User: The target is a thioredoxin family protein from Flavobacteriaceae.

Target sequence: MKYLLIIAFLGLSTSTYAQDNDMFLNWLTNVEEAQKVSKKTNKPILLYFTGSDWCSPCKMLKKDFFDSEEFRKKSEEFVLVMIDYPRRTDIITPEQFAYNKSIVAKLNRSRTFPKLLILNHNGKPQDEISGYSSLRDTSNHFAFLNRNI

Starting nanobody, numbered sequentially: QVQLQESGGGLVQAGDSLRLSCAASGRTSDILTMGWFRQAPGKEREFVAGIRWTGGNTHYADFVKGRFTISRDNVKNTVYLQMNSLKPEDTAVYYCAAPDLLSYTPRYNSYDYWGQGTQVTVSS

Predicted complex (target, then binder):
Amino acid sequence: MKYLLIIAFLGLSTSTYAQDNDMFLNWLTNVEEAQKVSKKTNKPILLYFTGSDWCSPCKMLKKDFFDSEEFRKKSEEFVLVMIDYPRRTDIITPEQFAYNKSIVAKLNRSRTFPKLLILNHNGKPQDEISGYSSLRDTSNHFAFLNRNI
Amino acid sequence: QVQLQESGGGLVQAGDSLRLSCAASGRTSDILTMGWFRQAPGKEREFVAGIRWTGGNTHYADFVKGRFTISRDNVKNTVYLQMNSLKPEDTAVYYCAAPDLLSYTPRYNSYDYWGQGTQVTVSS
């Protein structure tokens, strides 16, 4: 009567394997959370500033770089954080927008979109790349990732 | 730590609809994704549907695509599973689940936190 519980719990815990849709990446939306993960995994933070509903260069960079299989593979070397700065009010919550605005004020003072930063696990900027030209050449963006791995 | 509580299960007839809810509490800022799983008697727990907090991207198991819709309310930290055209084979305990932040990877969803489950029974 005292030893019946262990077997039942073992059967319940077997389904913790990853379930993945390979088309979509897990972007964090909070830098402090990313720092926790970065400290544990010893991976740098890739912080991405975008304007998802208005920024044409951001939309082109998404298609050419972020949606690519090469980025998907290299993303495993980073903790991904997206700071979206939309004009529409139905894309992210008001609370998330207020947070994002505070991060833009702190880490993207020039208000450049797109902008990528590398942060260390203490949240300090280590490297950056800004903009995406109409030439649509992603080689600089991949070089940026590679020099921070 | 994240706590998850399912609700909305019950007994219905084939063809009926149900809406399940999963309320998240605790460190809800740590939630990257939420998923629904189900377990029928004598069967393995299986994935049903998932939704990402960022962007709201959804994905579904093949067997429920088109009948079930996952959605979320960011303000209430709640995920819903709208189940339409229910069949007797949908009878199961339905669980919501979420990853631990520290199990984060860009490409995979690890489901570490689980609710207690809600029973859905579909009679013929």
């Amino acid at each position: 009567m005292k030893y019946l519980l262990i077997i039942a719990f073992l059967g319940l815990s077997t389904s913790t394997y990853a379930q993945d849709n390979d088309m979509f990446l897990n972007w964090l939306t909070n830098v402090e959370e990313a720092q926790k993960v970065s400290k544990k995994t010893n991976k740098p933070i890739l912080l991405y500033f975008t304007g998802s509903d208005w920024c044409s260069p951001c939309k082109m960079l998404k298609k050419d770089f972020f949606d690519s299989e090469e980025f998907r593979k290299k993303s495993e070397e980073f903790v991904l954080v997206m700071i979206d700065y939309p004009r529409r009010t139905d894309i992210i919550t008001p609370e998330q927008f207020a947070y994002n605005k505070s991060i833009v004020a702190k880490l993207n003072r020039s208000r450049t979109f797109p902008k990528l930063l590398i942060l260390n696990h203490n949240g300090k900027p280590q490297d950056e790349i800004s903009g995406y030209s109409s030439l649509r050449d992603t080689s600089n963006h991949f070089a940026f990732l590679n020099r921070n791995i | 730590q994240v706590q998850l509580q399912e609700s909305g299960g019950g007994l219905v007839q084939a063809g009926d609809s149900l809406r399940l809810s999963c309320a998240a509490s605790g460190r809800t800022s740590d939630i990257l994704t939420m998923g629904w799983f189900r377990q029928a008697p004598g069967k393995e727990r299986e994935f049903v549907a998932g939704i990402r907090w960022t962007g709201g991207n959804t994905h579904y198991a093949d067997f429920v695509k088109g009948r079930f819709t996952i959605s979320r309310d960011n303000v209430k930290n709640t995920v819903y599973l709208q189940m339409n055209s229910l069949k007797p084979e949908d009878t199961a305990v339905y669980y919501c689940a979420a990853p631990d932040l520290l199990s984060y990877t860009p490409r995979y969803n690890s489901y570490d936190y689980w609710g207690q489950g809600t029973q859905v029974t579909v009679s013929s």

All structures and outcomes here are computed, and none are measured.

The first trial is Y104L. In the binder's CDR3, Tyr104 hydrogen-bonds to the backbone of target Asn26 and Leu80 and packs against Asn26, Leu28, Val37 and Val79. What happens?

Advisor: The change is predicted to destabilize the complex greatly, leaving no reliable pose. Leucine is hydrophobic but lacks the ring and hydroxyl that probably anchor this loop. The starting design remains the template.

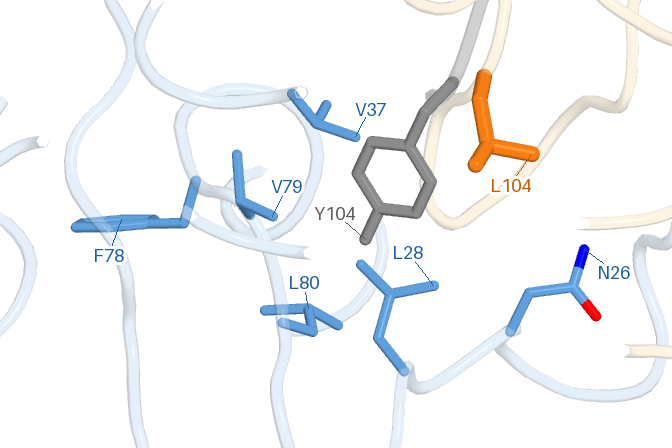
Y104L near target Asn26, Val37 and Leu80, with the old side chain gray, the new one orange and the target blue. Each close-up shows one of several predicted models, with close polar atoms joined by dashes; only those that persist from model to model count as bonds in the text.

User: What about P106L? Binder Pro106 shares a backbone hydrogen bond with target Asn26 and rests against Ser75, Glu76 and Leu80.

Advisor: A large destabilization is predicted, with no dependable placement. Proline's compact, rigid ring may shape the loop for that backbone bond.

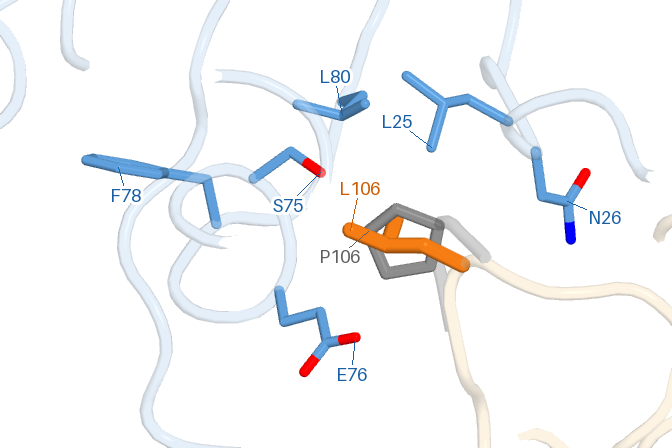
P106L near target Asn26, Ser75, Glu76 and Leu80.

User: And L32Y in CDR1, where leucine contacts target Leu28?

Advisor: This is predicted to stabilize the complex and becomes the template. Tyr32 keeps that contact and adds a hydrogen bond to target Asn26, probably the advantage of a ring with a polar tip. The pose also shifts, ending a like-charge approach between binder Asp30 and target Glu33.

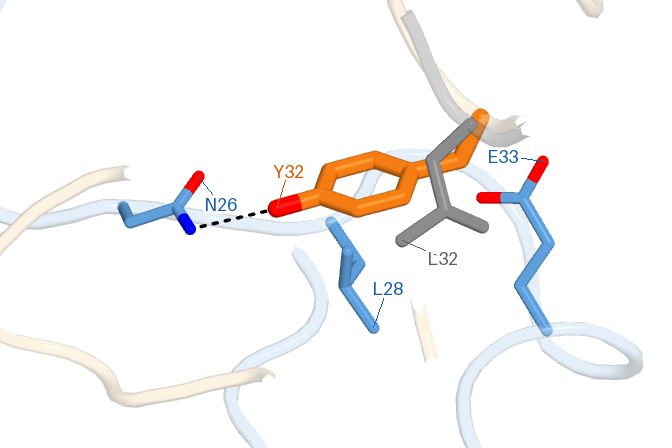
L32Y near target Asn26, Leu28 and Glu33.

User: How does Y111R fare? This CDR3 tyrosine only grazes target Asp20.

Advisor: It is predicted to destabilize the complex severely, and the pose becomes uncertain. So faint a contact doesn't explain this; the ring may support the loop itself.

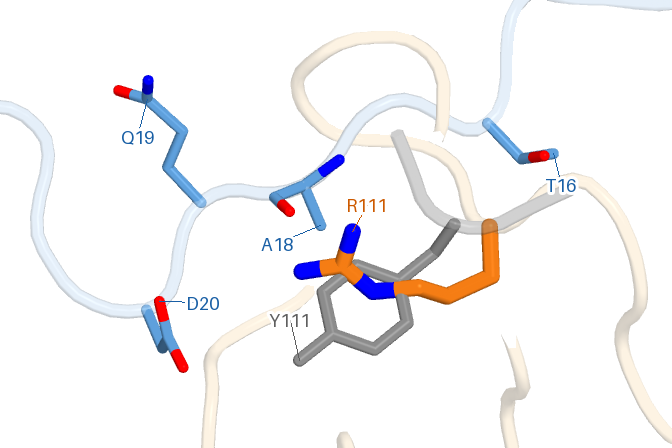
Y111R near target Ala18, Gln19 and Asp20.

User: Consider Y104M, replacing the tyrosine that bonds to the backbone of target Asn26 and Leu80.

Advisor: The predicted destabilization is large, and no trustworthy pose emerges. Methionine is long and hydrophobic, but presumably cannot replace those hydrogen bonds.

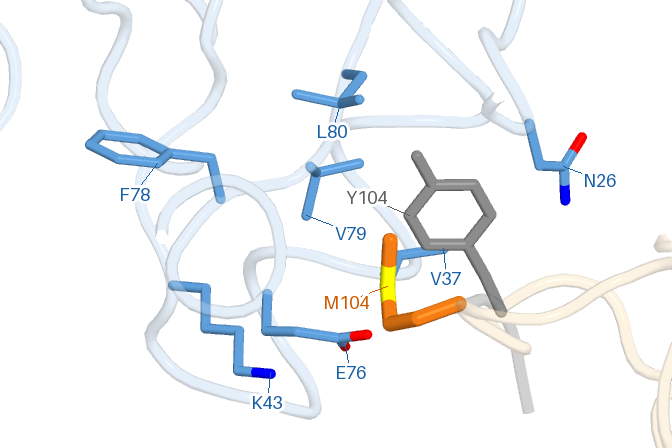
Y104M near target Asn26, Val37, Val79 and Leu80.

User: What about Y32L with Y108R? Binder Tyr32 contacts target Asn26 and Leu28, while Tyr108 in CDR3 brushes target Tyr17 and Asn26.

Advisor: Together they are predicted to destabilize the complex. Leu32 rests on target Glu33 and loses the Asn26 bond, while Arg108 touches target Ala18 and bonds to Asn26 through its backbone. CDR3 gains backbone bonds but loses packing on target Leu28 and Lys36. This trial alone cannot separate the two changes.

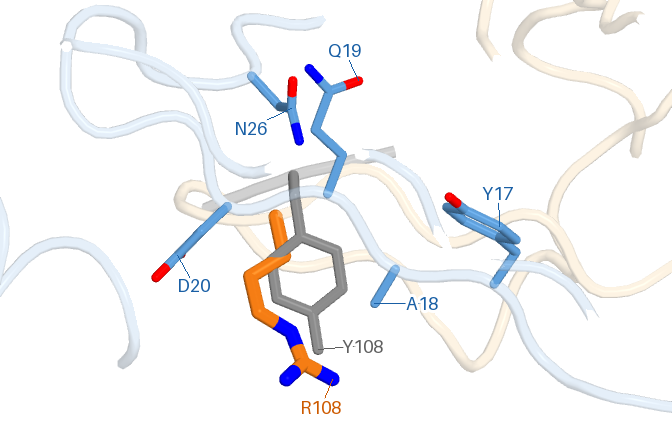
Y108R near target Tyr17, Ala18 and Asn26.

User: And Y108R alone, replacing that lightly touching tyrosine?

Advisor: Predicted to stabilize the complex, it becomes the template, which implicates Y32L in the previous result. Arg108 only skims target Asn26, so its own contacts don't explain the gain. Binder Asn57 acquires a hydrogen bond to target Thr93, while binder Thr105 loses one to Asn26.

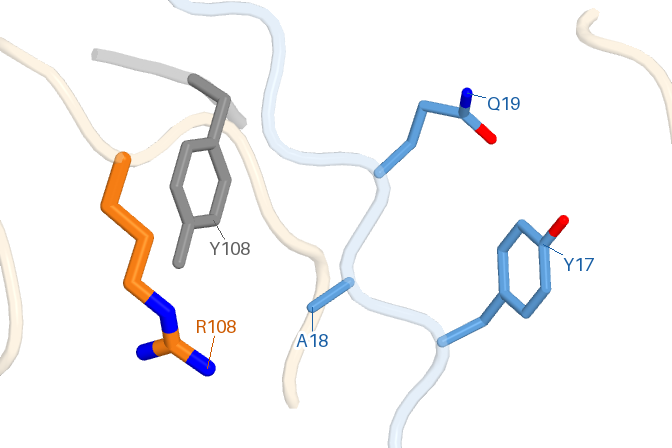
Y108R near target Tyr17, Ala18 and Gln19.

User: Take G55L with Y104H. In CDR2, Gly55's backbone bonds to target Thr93 and Glu95; binder Tyr104 bonds to target Asn26 and Leu80.

Advisor: The pair is predicted to destabilize the complex sharply, with no credible pose. Histidine may be too short for tyrosine's bonds, and leucine may crowd the glycine site, but neither effect is isolated.

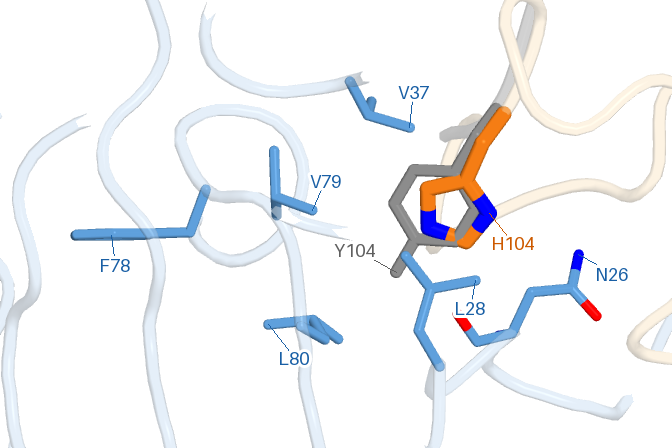
Y104H near target Asn26, Leu28, Val37 and Leu80.

User: What does G55N do to the glycine bonded to target Thr93 and Glu95?

Advisor: The prediction is that it destabilizes the complex. Asn55 makes no lasting contact, the pose shifts, and binder Arg52 and Thr54 lose hydrogen bonds to target Trp27 and Glu33. Glycine's small size or backbone freedom probably lets CDR2 sit close.

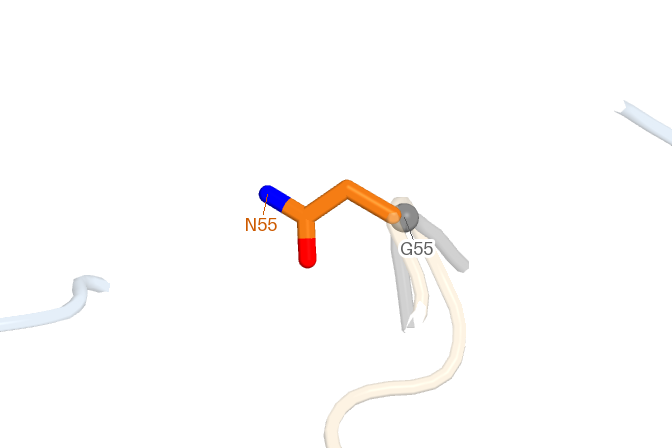
G55N, with no target residue close enough to be drawn.

User: How about L101T? This CDR3 leucine nestles among target Leu28, Glu33, Lys36 and Val37.

Advisor: It is predicted to destabilize the complex greatly, and the binder cannot be placed reliably. Threonine is probably too short and polar for this largely hydrophobic patch.

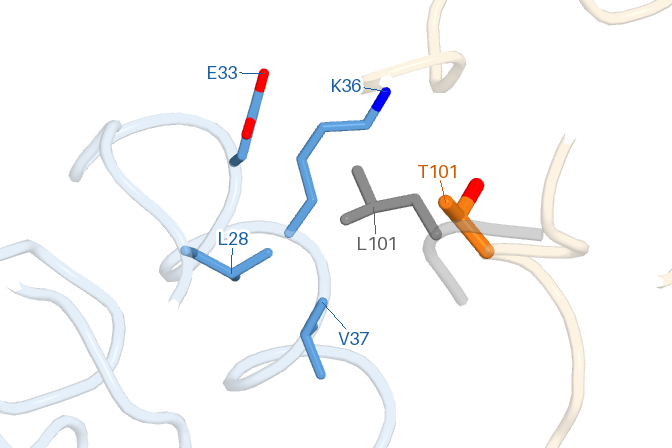
L101T near target Leu28, Glu33, Lys36 and Val37.

User: And R108K with D112F in CDR3? Arg108 grazes target Asn26, and Asp112 has no consistent target contact.

Advisor: A severe destabilization is predicted, without a convincing pose. The contacts don't explain it; either change might disturb the loop's shape.

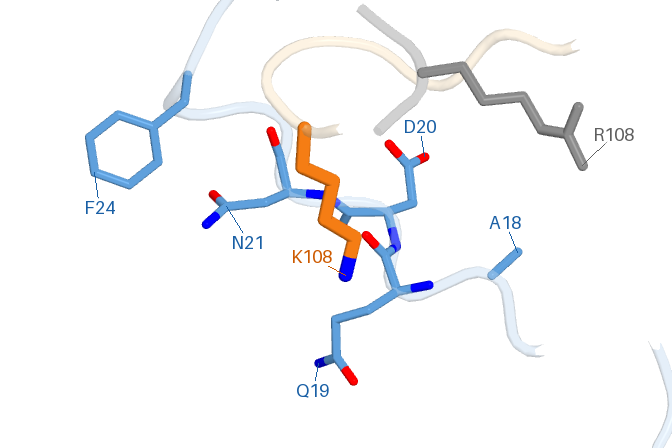
R108K near target Gln19, Asp20 and Phe24.

User: Consider S29D with Y32L in CDR1. Ser29's backbone bonds to target Lys36, while Tyr32 bonds to target Asn26 and lies against Leu28 and Glu33.

Advisor: These are predicted to destabilize the complex heavily. Asp29 keeps the backbone bond, but Leu32 retains only the Glu33 contact, and CDR2 loses contacts with target Trp27, Ile92 and Glu95. Losing tyrosine probably contributes, as before; the aspartate's share is unknown.

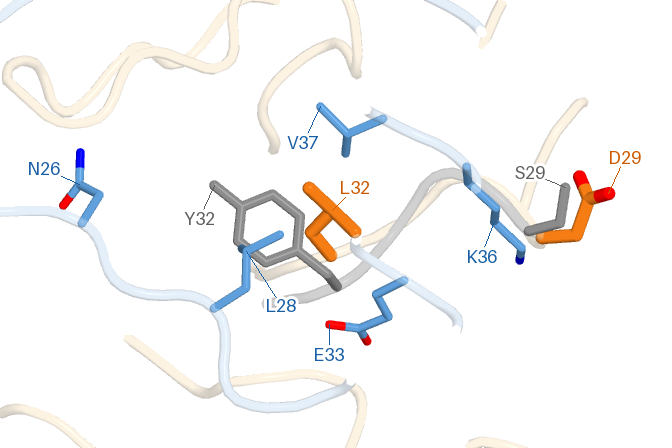
S29D and Y32L near target Asn26, Leu28, Glu33 and Lys36.

User: What about Y104T, at the tyrosine that reaches the backbone of target Asn26 and Leu80?

Advisor: This is predicted to destabilize the complex greatly, leaving the pose unresolved. Threonine has a hydroxyl but little reach, suggesting that the site needs tyrosine's ring and hydroxyl together.

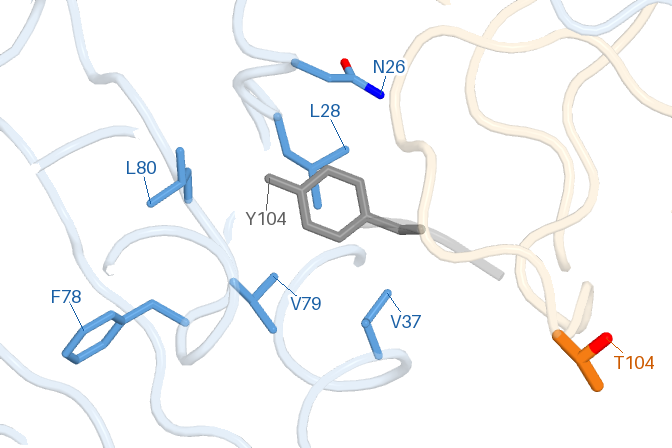
Y104T near target Asn26, Val37, Val79 and Leu80.

User: And P106K, where proline bonds to target Asn26 and sits against Ser75, Glu76 and Leu80?

Advisor: The predicted destabilization is again large, with no reliable placement. Lysine could in principle pair with Glu76, but like leucine it probably sacrifices proline's snug fit and rigidity.

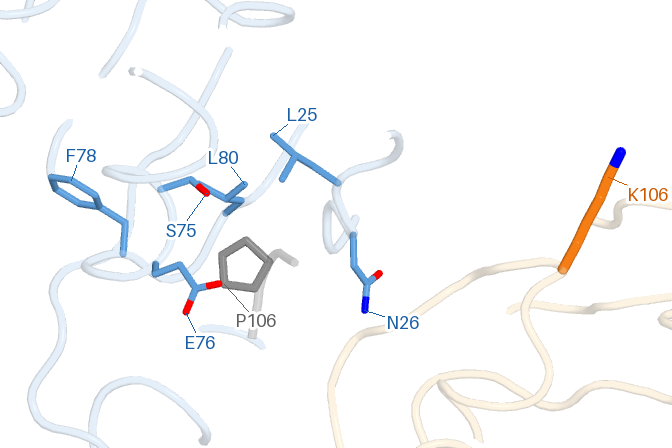
P106K near target Asn26, Ser75, Glu76 and Leu80.

User: How does L101Y fare, replacing the leucine among target Leu28, Glu33, Lys36 and Val37?

Advisor: It is predicted to destabilize the complex strongly. Tyr101 touches target Lys36, Val37 and Lys40 but leaves Leu28 and Glu33, and binder Leu102 loses its Lys36 contact. With threonine also disfavored, the site seems to suit a medium-sized aliphatic side chain.

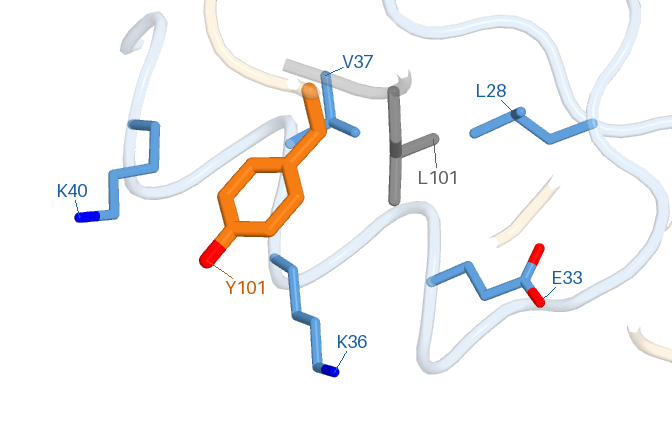
L101Y near target Leu28, Lys36, Val37 and Lys40.

User: What about L102Q? This CDR3 leucine leans on target Lys36.

Advisor: A large destabilization is predicted, and the pose becomes unreliable. Leucine probably covers the hydrocarbon stem of that lysine better than polar glutamine can.

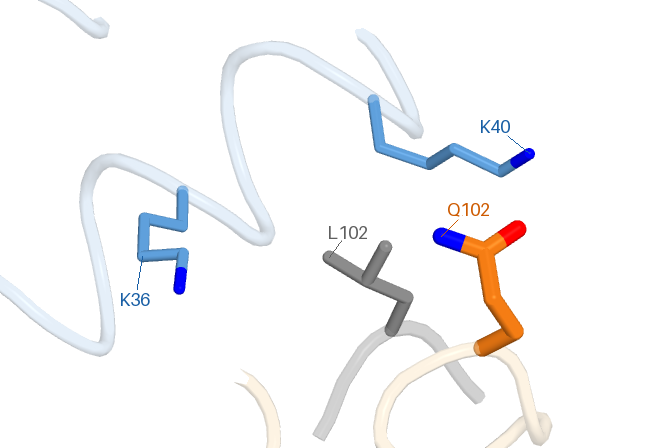
L102Q near target Lys36 and Lys40.

User: And S103K with S110T in CDR3? Ser103 has no persistent target contact, and Ser110 brushes target Tyr17.

Advisor: The pair is predicted to stabilize the complex and becomes the template. Lys103 still makes no steady contact, and Thr110 grazes target Ser13. Binder Thr105 gains a hydrogen bond to target Glu76, so the benefit may be indirect, and neither change can be credited alone.

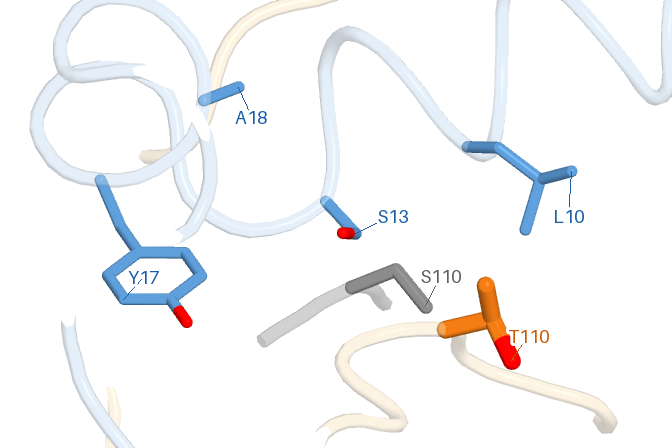
S110T near target Ser13, Tyr17 and Ala18.

User: Which design is best overall?

Advisor: The one carrying L32Y, S103K, Y108R and S110T. Its complex is predicted to be much more stable than the starting one, with a confidently modelled interface.

Final sequence: QVQLQESGGGLVQAGDSLRLSCAASGRTSDIYTMGWFRQAPGKEREFVAGIRWTGGNTHYADFVKGRFTISRDNVKNTVYLQMNSLKPEDTAVYYCAAPDLLKYTPRRNTYDYWGQGTQVTVSS

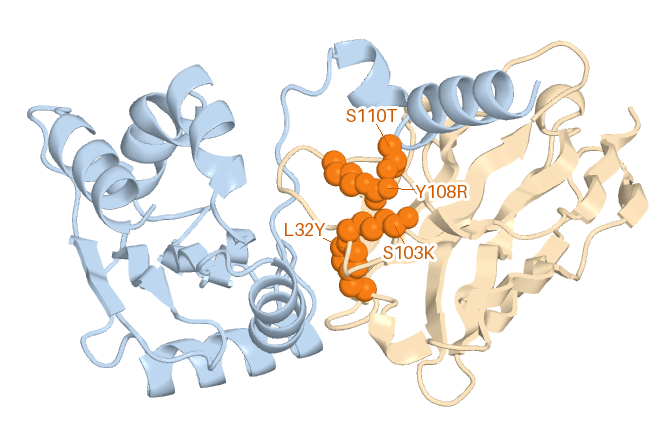
The whole final complex, with the target pale blue, the binder pale orange and side chains that differ from the start as orange spheres.

User: What does this target want from a binder?

Advisor: The predictions favor a CDR3 anchored by Tyr104, bonding to the backbone of target Asn26 and Leu80, and by a rigid Pro106 beside target Ser75 and Glu76. They favor leucines at binder positions 101 and 102, covering target Leu28, Val37 and the stem of Lys36. Binder position 32 suits a tyrosine that reaches both target Asn26 and Leu28, and position 55 a glycine close to target Thr93 and Glu95.

At the edge, they favor binder Arg108 and the Lys103 and Thr110 pair, for less clear reasons. They argue against replacing Tyr104 or Pro106, putting polar or bulky residues in place of the leucines, adding a side chain at 55, or assuming that a residue with little target contact, such as binder Tyr111, is free to change.